Scientist: One lysine stands out at this site: it is the only positive charge among greasy and acidic neighbours. The target is a CoA-binding domain-containing protein from Agaricomycetes, and the sequence may be just one domain of it. The binder is a 66-residue minibinder.
Target sequence: MAAAAEIKKAFLSAPKYAVVGASKDQSKFGTKVLKWYLARDKDATPIHPKEDELEGITALRALTDLPDPTKTSVSIITPAKVTLGVLEQAKALSIPALWLQPGAEDEAVVKYIKENLADRVIYGGPCILVEGDSIIRSLS
Starting binder: QLPKMLSREEVEKLLKKKFGKKFDDFKKKNPEKFEEFLKSYEILQRNYGMEDPEKMALILFKGYMQ

Modelled complex:
Amino acid sequence: MAAAAEIKKAFLSAPKYAVVGASKDQSKFGTKVLKWYLARDKDATPIHPKEDELEGITALRALTDLPDPTKTSVSIITPAKVTLGVLEQAKALSIPALWLQPGAEDEAVVKYIKENLADRVIYGGPCILVEGDSIIRSLS
Amino acid sequence: QLPKMLSREEVEKLLKKKFGKKFDDFKKKNPEKFEEFLKSYEILQRNYGMEDPEKMALILFKGYMQ
Repeated sequence: MAAAAEIKKAFLSAPKYAVVGASKDQSKFGTKVLKWYLARDKDATPIHPKEDELEGITALRALTDLPDPTKTSVSIITPAKVTLGVLEQAKALSIPALWLQPGAEDEAVVKYIKENLADRVIYGGPCILVEGDSIIRSLS
Repeated sequence: QLPKMLSREEVEKLLKKKFGKKFDDFKKKNPEKFEEFLKSYEILQRNYGMEDPEKMALILFKGYMQ
């Protein structure tokens, strides 16, 4: 199993990003994560089942609509039941790296990760808003 | 107006009230991860101003217990 630091570095080395869980609500965790990417000039696309646009970016309906899923790192900020479905899609699409923000997992989600995605998923507390900049600095 | 940031003591009191023995056990077994949690909470509240600081503390800590 890859070390946690290496998984985080791989996540932030991607050319593209997707954010599942952003909304129009500026106070929400997912929206702050989307804005975090945009403030750093990352190529980030919001995934939303209904909104056509978030933060000036055209939203996609699902991970299955991504143009380059195997080159896209995915941030997930959703309730655990939604998270599980997103992870199932991510496995099927060979998404190379995923980052679950705090609050996105429960016991079922963690079990799924360990059995199906163990080397590709950041979970269990780490937050990109806290750690992301130091990881980016470490890549230079 | 920004929500008031909880002090370390207020966070610990909240976590003990919510999680009881699970909180005590986590802190005893994982003192370094507990400090990591506290640092993360402080950064999130100071830099991002989460509207519900108690809810954020509970969500963040629950992630660390997973």
What surrounds that lysine?

Colleague: It is Lys32, on a target helix with Phe29 and Trp36. Leu129 and Val130 add a hydrophobic patch. Nearby loops bring Pro102, Gly103, Gly124 and Gly125, and an acidic run goes from Glu105 through Asp106 to Glu107. The structures and binding effects we discuss are all modelled estimates, and no experiment has tested them. The starting binder has no confidently predicted placement on the target, and it is the first baseline.

Scientist: Take the binder's helix 4 first. What does the change glycine 63 to serine do?

Colleague: Predicted affinity is much higher, so this mutant becomes the baseline. There is no trusted starting pose to compare with, but now Ser63 sits against target Pro102, and its side chain hydrogen-bonds to Glu105 and to the backbone of Gly125. Serine probably helps through its hydroxyl, a polar group that glycine lacks.

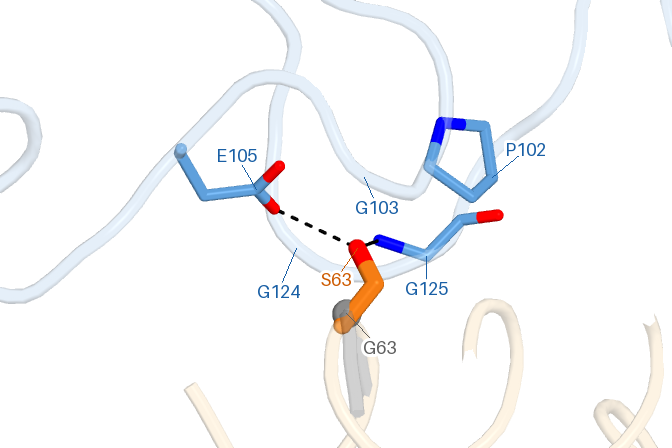
Glycine 63 to serine, with the old side chain in gray, the new one in orange and target residues Pro102, Gly103, Glu105, Gly124 and Gly125 in blue. Throughout, dashed lines are the polar contacts of just the one model drawn; only those that persist from model to model count as bonds in the text.

Scientist: On helix 3, what about isoleucine 43 to lysine?

Colleague: This mutant is predicted to bind worse, so the serine 63 design remains the baseline. Ile43 lies against target Val130. Lys43 keeps that contact and adds a hydrogen bond to Val130's backbone, while binder Tyr48 now also touches Lys32. The gains don't pay off, perhaps because a charged side chain suits a valine surface less well than a greasy one.

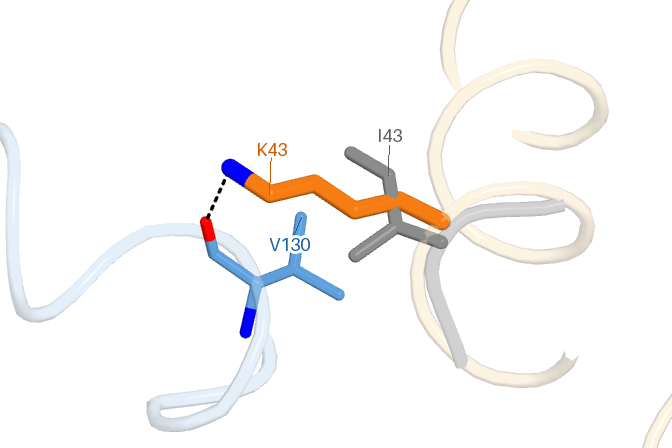
Isoleucine 43 to lysine, beside target Val130.

Scientist: Further along helix 3, consider tyrosine 48 to glutamate.

Colleague: The predicted effect is strongly negative, and the baseline stands. Tyr48 covers target Leu129, and its backbone hydrogen-bonds to Lys32. Glu48 only grazes Lys32 and loses Leu129. Elsewhere, binder Leu44 leaves Cys127, and Ser63 swaps its bonds to Glu105 and Gly125 for one to the backbone of Gly103. The opposite charge wins no firm contact with the lysine; the likelier cost is the lost hydrophobic surface over Leu129.

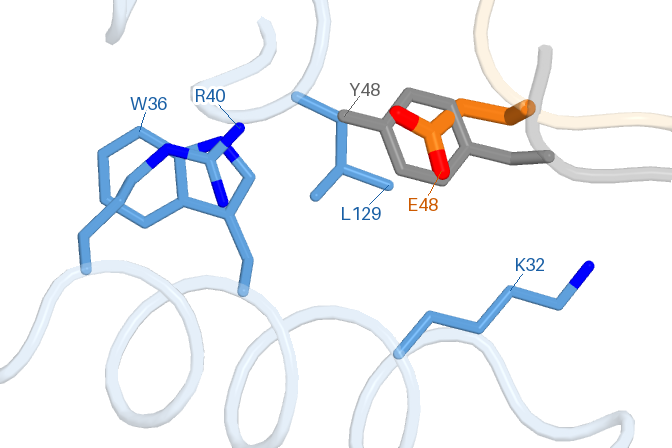
Tyrosine 48 to glutamate, near target Lys32, Trp36, Arg40 and Leu129.

Scientist: The last residue sits in a loop. How does glutamine 66 to glutamate fare?

Colleague: Computed binding goes down sharply, so this change is dropped. Gln66 only brushes target Val110. Glu66 makes more contacts, lying against Glu105 and Asp106 and hydrogen-bonding to the backbone of Glu107. But that places a negative charge among negative charges, and repulsion is the probable reason.

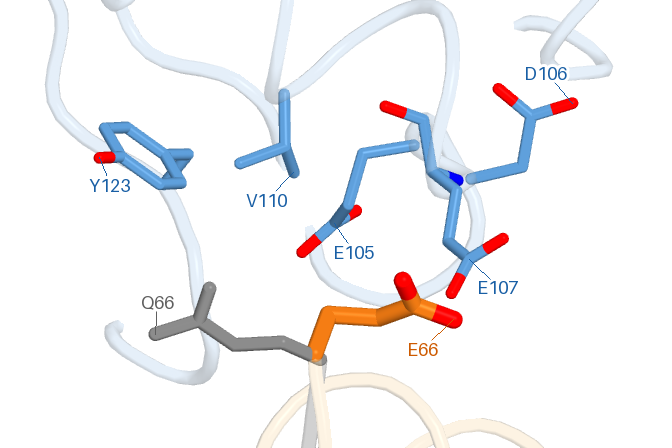
Glutamine 66 to glutamate, near target Glu105, Asp106, Glu107, Val110 and Tyr123.

Scientist: And glutamate 51 to proline, in the loop after helix 3?

Colleague: It is predicted to be neutral, and the baseline is kept. Glu51 hydrogen-bonds to target Ser27, whereas Pro51 merely skims it. That bond seems to matter little to the prediction, though the contacts don't show what makes up for it.

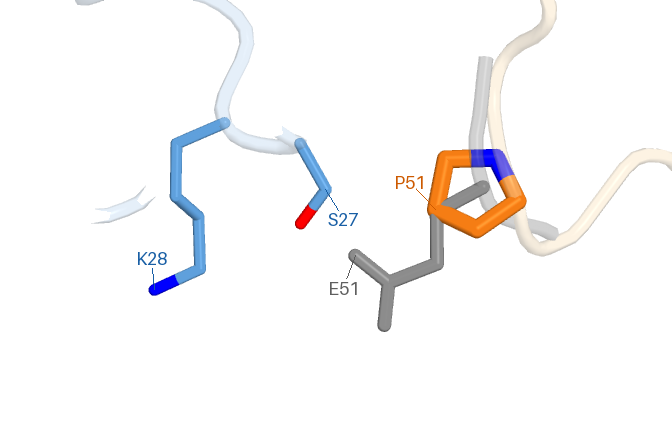
Glutamate 51 to proline, beside target Ser27 and Lys28.

Scientist: Back at position 63, what if serine 63 becomes methionine?

Colleague: The change is predicted to be highly deleterious, and serine stays. The mutant has no reliable pose, so there are no new contacts to read. What is at stake is Ser63's place against Pro102 and its bonds to Glu105 and Gly125. Methionine is larger and has no hydroxyl to replace those bonds.

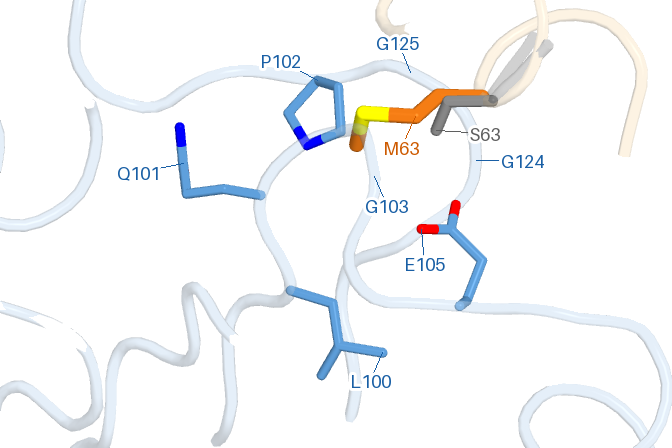
Serine 63 to methionine, laid onto the earlier design's pose, with target Leu100, Gln101, Pro102, Gly103, Glu105, Gly124 and Gly125.

Scientist: Tyrosine 48 to phenylalanine is a gentler swap. What happens?

Colleague: Predicted affinity is lower, so Tyr48 remains. The listed contacts are identical: the backbone bond to Lys32 and the packing on Leu129 both persist. Only the ring's hydroxyl is gone, and the contacts don't explain why that matters.

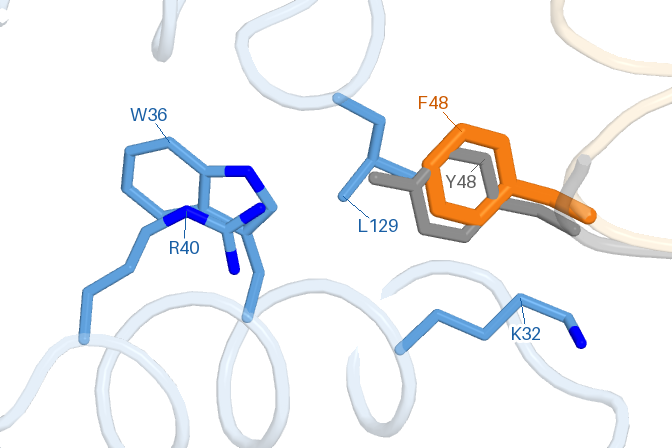
Tyrosine 48 to phenylalanine, near target Lys32, Trp36, Arg40 and Leu129.

Scientist: At the start of this stretch of helix 3, how about serine 40 to valine?

Colleague: Computed binding falls a long way, and the baseline is unchanged. Ser40 rests against target Val130, but the valine mutant has no confident placement. A greasy residue facing a valine sounds sensible, so the added bulk may be the problem.

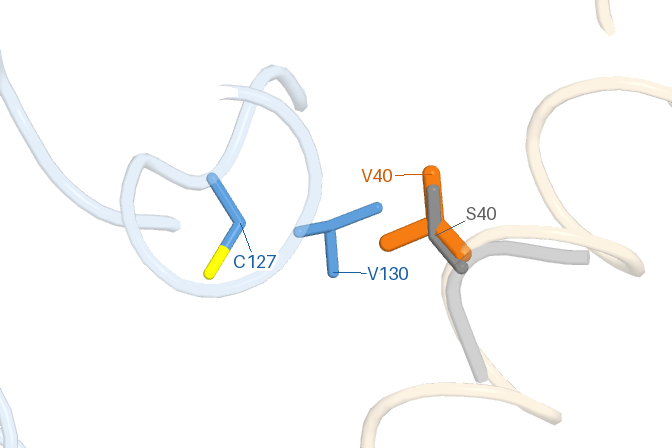
Serine 40 to valine, near target Cys127 and Val130.

Scientist: On helix 4, what does tyrosine 64 to phenylalanine do?

Colleague: It is predicted to bind worse, so it isn't carried forward. Both rings lie on target Gly125. The differences are among the neighbours: Tyr48 gains contact with Lys32, while Met50 loses Lys32 and Ile59 loses Pro102. Those losses fit the result, but how the missing hydroxyl would cause them is unclear.

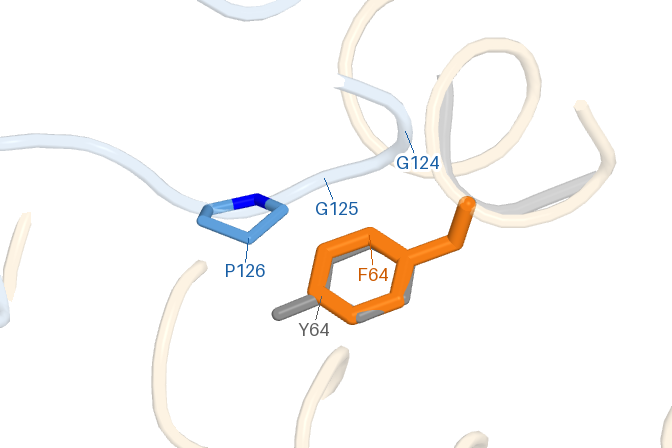
Tyrosine 64 to phenylalanine, near target Gly124, Gly125 and Pro126.

Scientist: And tyrosine 64 to aspartate?

Colleague: The predicted effect is severely negative, and Tyr64 stays. No dependable pose remains. Aspartate is small and charged, so it probably can't replace the broad aromatic surface that tyrosine lays on Gly125.

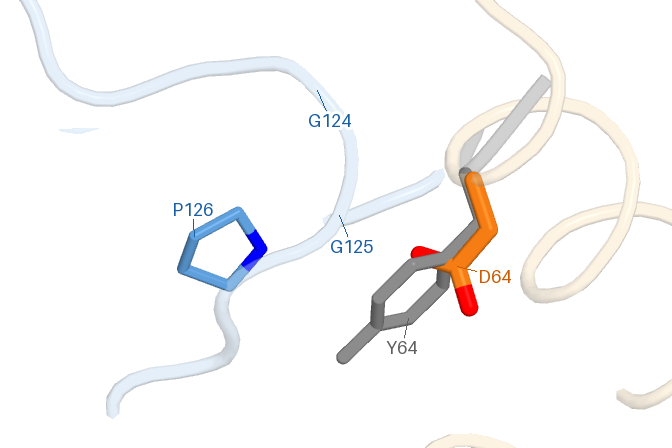
Tyrosine 64 to aspartate, near target Gly124, Gly125 and Pro126.

Scientist: With Glu105 so close, what about serine 63 to lysine?

Colleague: It is predicted to be strongly deleterious, and the baseline holds. The pose is again unreliable, leaving nothing to set against Ser63's contacts with Pro102, Glu105 and Gly125. Opposite charge alone doesn't rescue this position; as with methionine, the side chain may simply be too large.

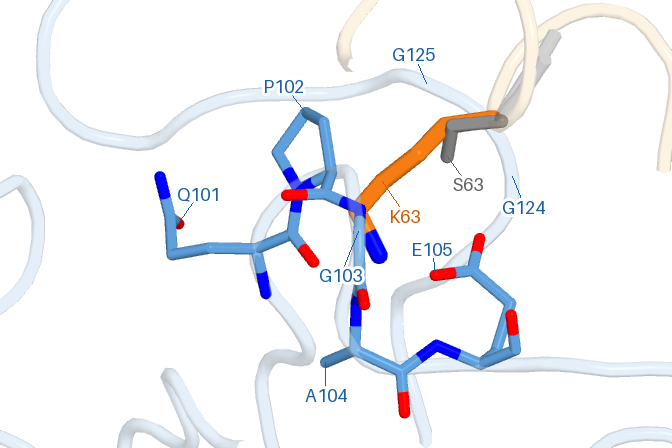
Serine 63 to lysine, laid onto the earlier design's pose, with target Gln101, Pro102, Gly103, Ala104, Glu105, Gly124 and Gly125.

Scientist: Still on helix 4, try isoleucine 59 to phenylalanine.

Colleague: Predicted affinity is far lower, so Ile59 is retained. Ile59 sits on target Pro102, and Phe59 reaches both Pro102 and Gly103. Met56 also gains Phe29, and Tyr48 now packs on Lys32. In exchange, Tyr48 loses its backbone bond to Lys32, and Met50 loses its contact there. The larger ring may disturb the fit around it.

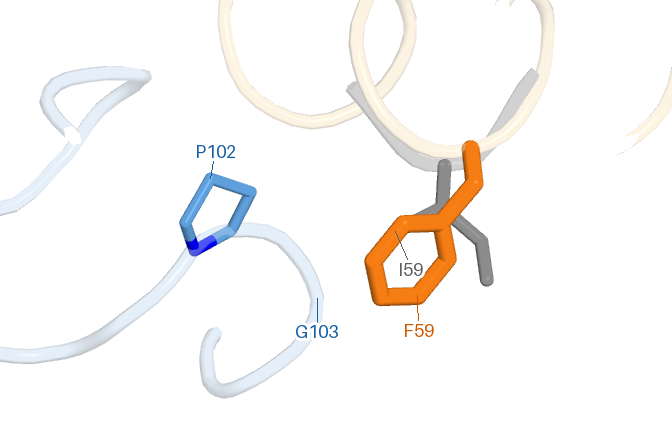
Isoleucine 59 to phenylalanine, near target Pro102 and Gly103.

Scientist: Next door, leucine 60 to threonine?

Colleague: Computed binding goes down by a wide margin, and the baseline remains. Leu60 packs on target Pro102, which Thr60 scarcely reaches. Ile59 leaves Pro102 too, and Ser63 trades its bonds to Glu105 and Gly125 for one to Gly103's backbone. Threonine is smaller and more polar, so it probably covers the proline poorly.

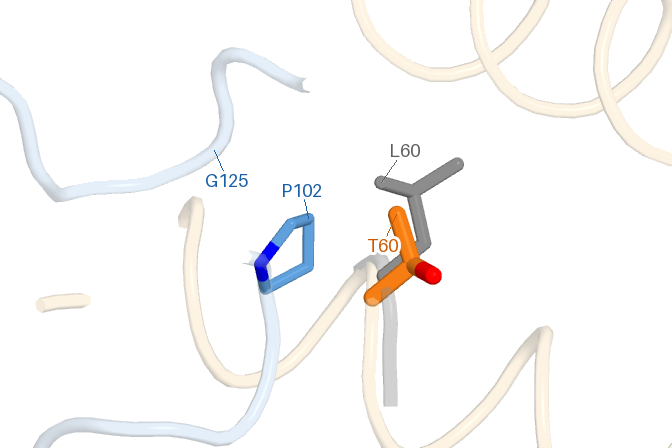
Leucine 60 to threonine, near target Pro102 and Gly125.

Scientist: In the loop between helices 3 and 4, what about methionine 50 to phenylalanine?

Colleague: This one is predicted to bind better, and it joins serine 63 in a new baseline. Both side chains pack on target Phe29 and Lys32, but with Phe50 in place, binder Met56 also settles on Phe29. An aromatic ring plausibly suits this phenylalanine-lined spot.

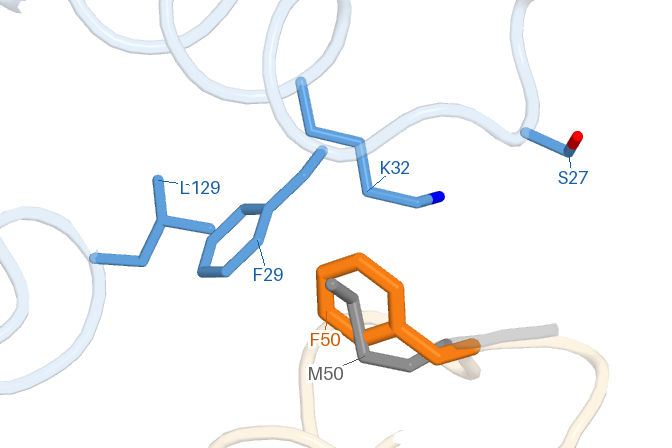
Methionine 50 to phenylalanine, near target Ser27, Phe29, Lys32 and Leu129.

Scientist: On that baseline, how does serine 40 to alanine do?

Colleague: The predicted effect is negative, so Ser40 stays. Ala40 still touches target Val130, just as serine does. The hydroxyl is lost, but no listed contact shows what it contributes.

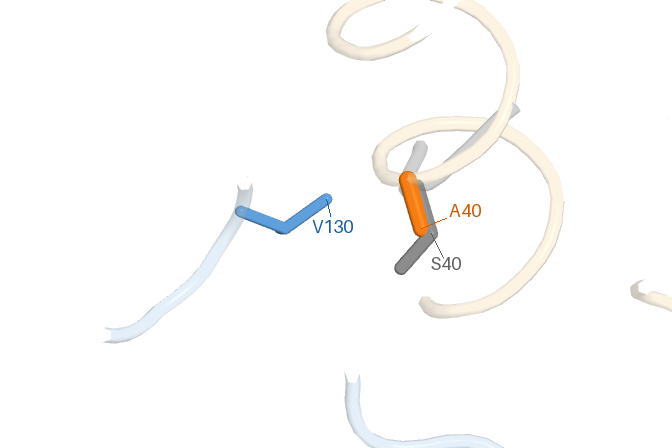
Serine 40 to alanine, beside target Val130.

Scientist: And glutamine 66 to tyrosine, back in the end loop?

Colleague: Predicted affinity is higher, so this mutant becomes the baseline, carrying Ser63, Phe50 and Tyr66. In the previous baseline, Gln66 lies against target Glu105, Asp106 and Val110 and hydrogen-bonds to Glu107's backbone. Tyr66 gives up that bond but packs on all four residues. A large, uncharged ring probably covers this surface without the repulsion glutamate would bring.

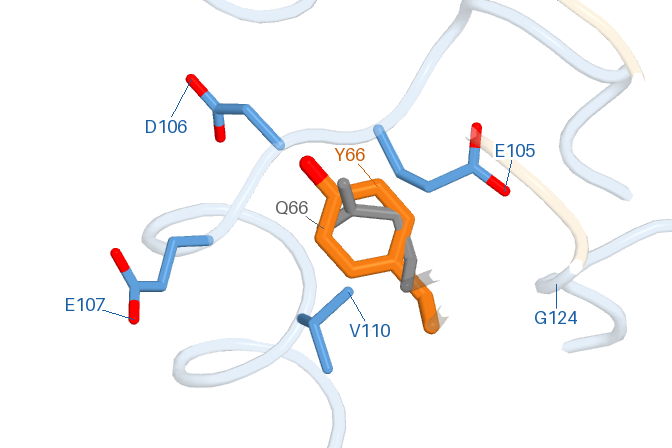
Glutamine 66 to tyrosine, near target Glu105, Asp106, Glu107, Val110 and Gly124.

Scientist: What about serine 40 to leucine?

Colleague: It is predicted to bind much worse, and the baseline stands. Confidence in the pose is lost, so Ser40's contact with target Val130 has no counterpart to compare. Like valine, leucine may be too bulky here.

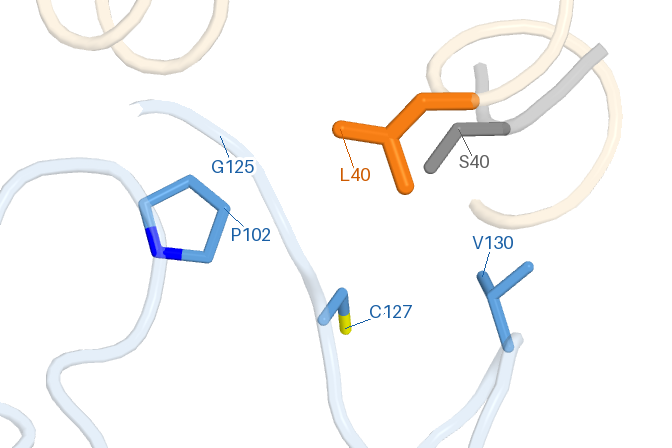
Serine 40 to leucine, near target Pro102, Gly125, Cys127 and Val130.

Scientist: So which design finishes as the best?

Colleague: The one with glycine 63 to serine, methionine 50 to phenylalanine and glutamine 66 to tyrosine. Its predicted affinity is far higher than the starting binder's, and its modelled interface is confident.
Final binder: QLPKMLSREEVEKLLKKKFGKKFDDFKKKNPEKFEEFLKSYEILQRNYGFEDPEKMALILFKSYMY

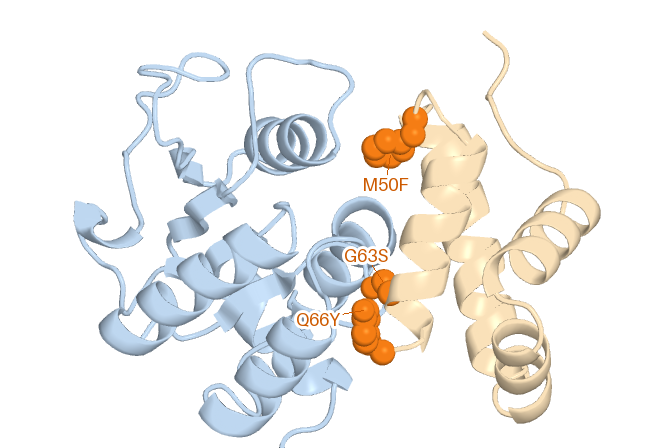
The whole final complex, with the target in pale blue, the binder in pale orange and the side chains that differ from the start as orange spheres.

Scientist: What does this target want from a binder, then?

Colleague: The predictions favor a small serine at 63, beside Pro102, Glu105 and Gly125; glycine, methionine and lysine all do worse there. Around it, they favor leucine at 60 and isoleucine at 59 on Pro102, and tyrosine at 64 on Gly125.

Scientist: And on the Lys32 side?

Colleague: Tyrosine at 48 and phenylalanine at 50 serve Lys32, Phe29 and Leu129. Isoleucine at 43 suits Val130 better than lysine does. Serine at 40 outdoes alanine, valine and leucine, though the reason is uncertain. Leu44 and Met56 also make contacts, but no change tests them directly.

Scientist: What should a designer avoid?

Colleague: Negative charge at 66, where the target is acidic and an uncharged aromatic is favored; bulk at 40 and 63; and polar or charged replacements at 43, 48, 60 and 64. Position 51 looks tolerant. Extra contacts alone aren't a safe guide either: lysine 43, glutamate 66 and phenylalanine 59 all gain some and are still predicted to bind worse.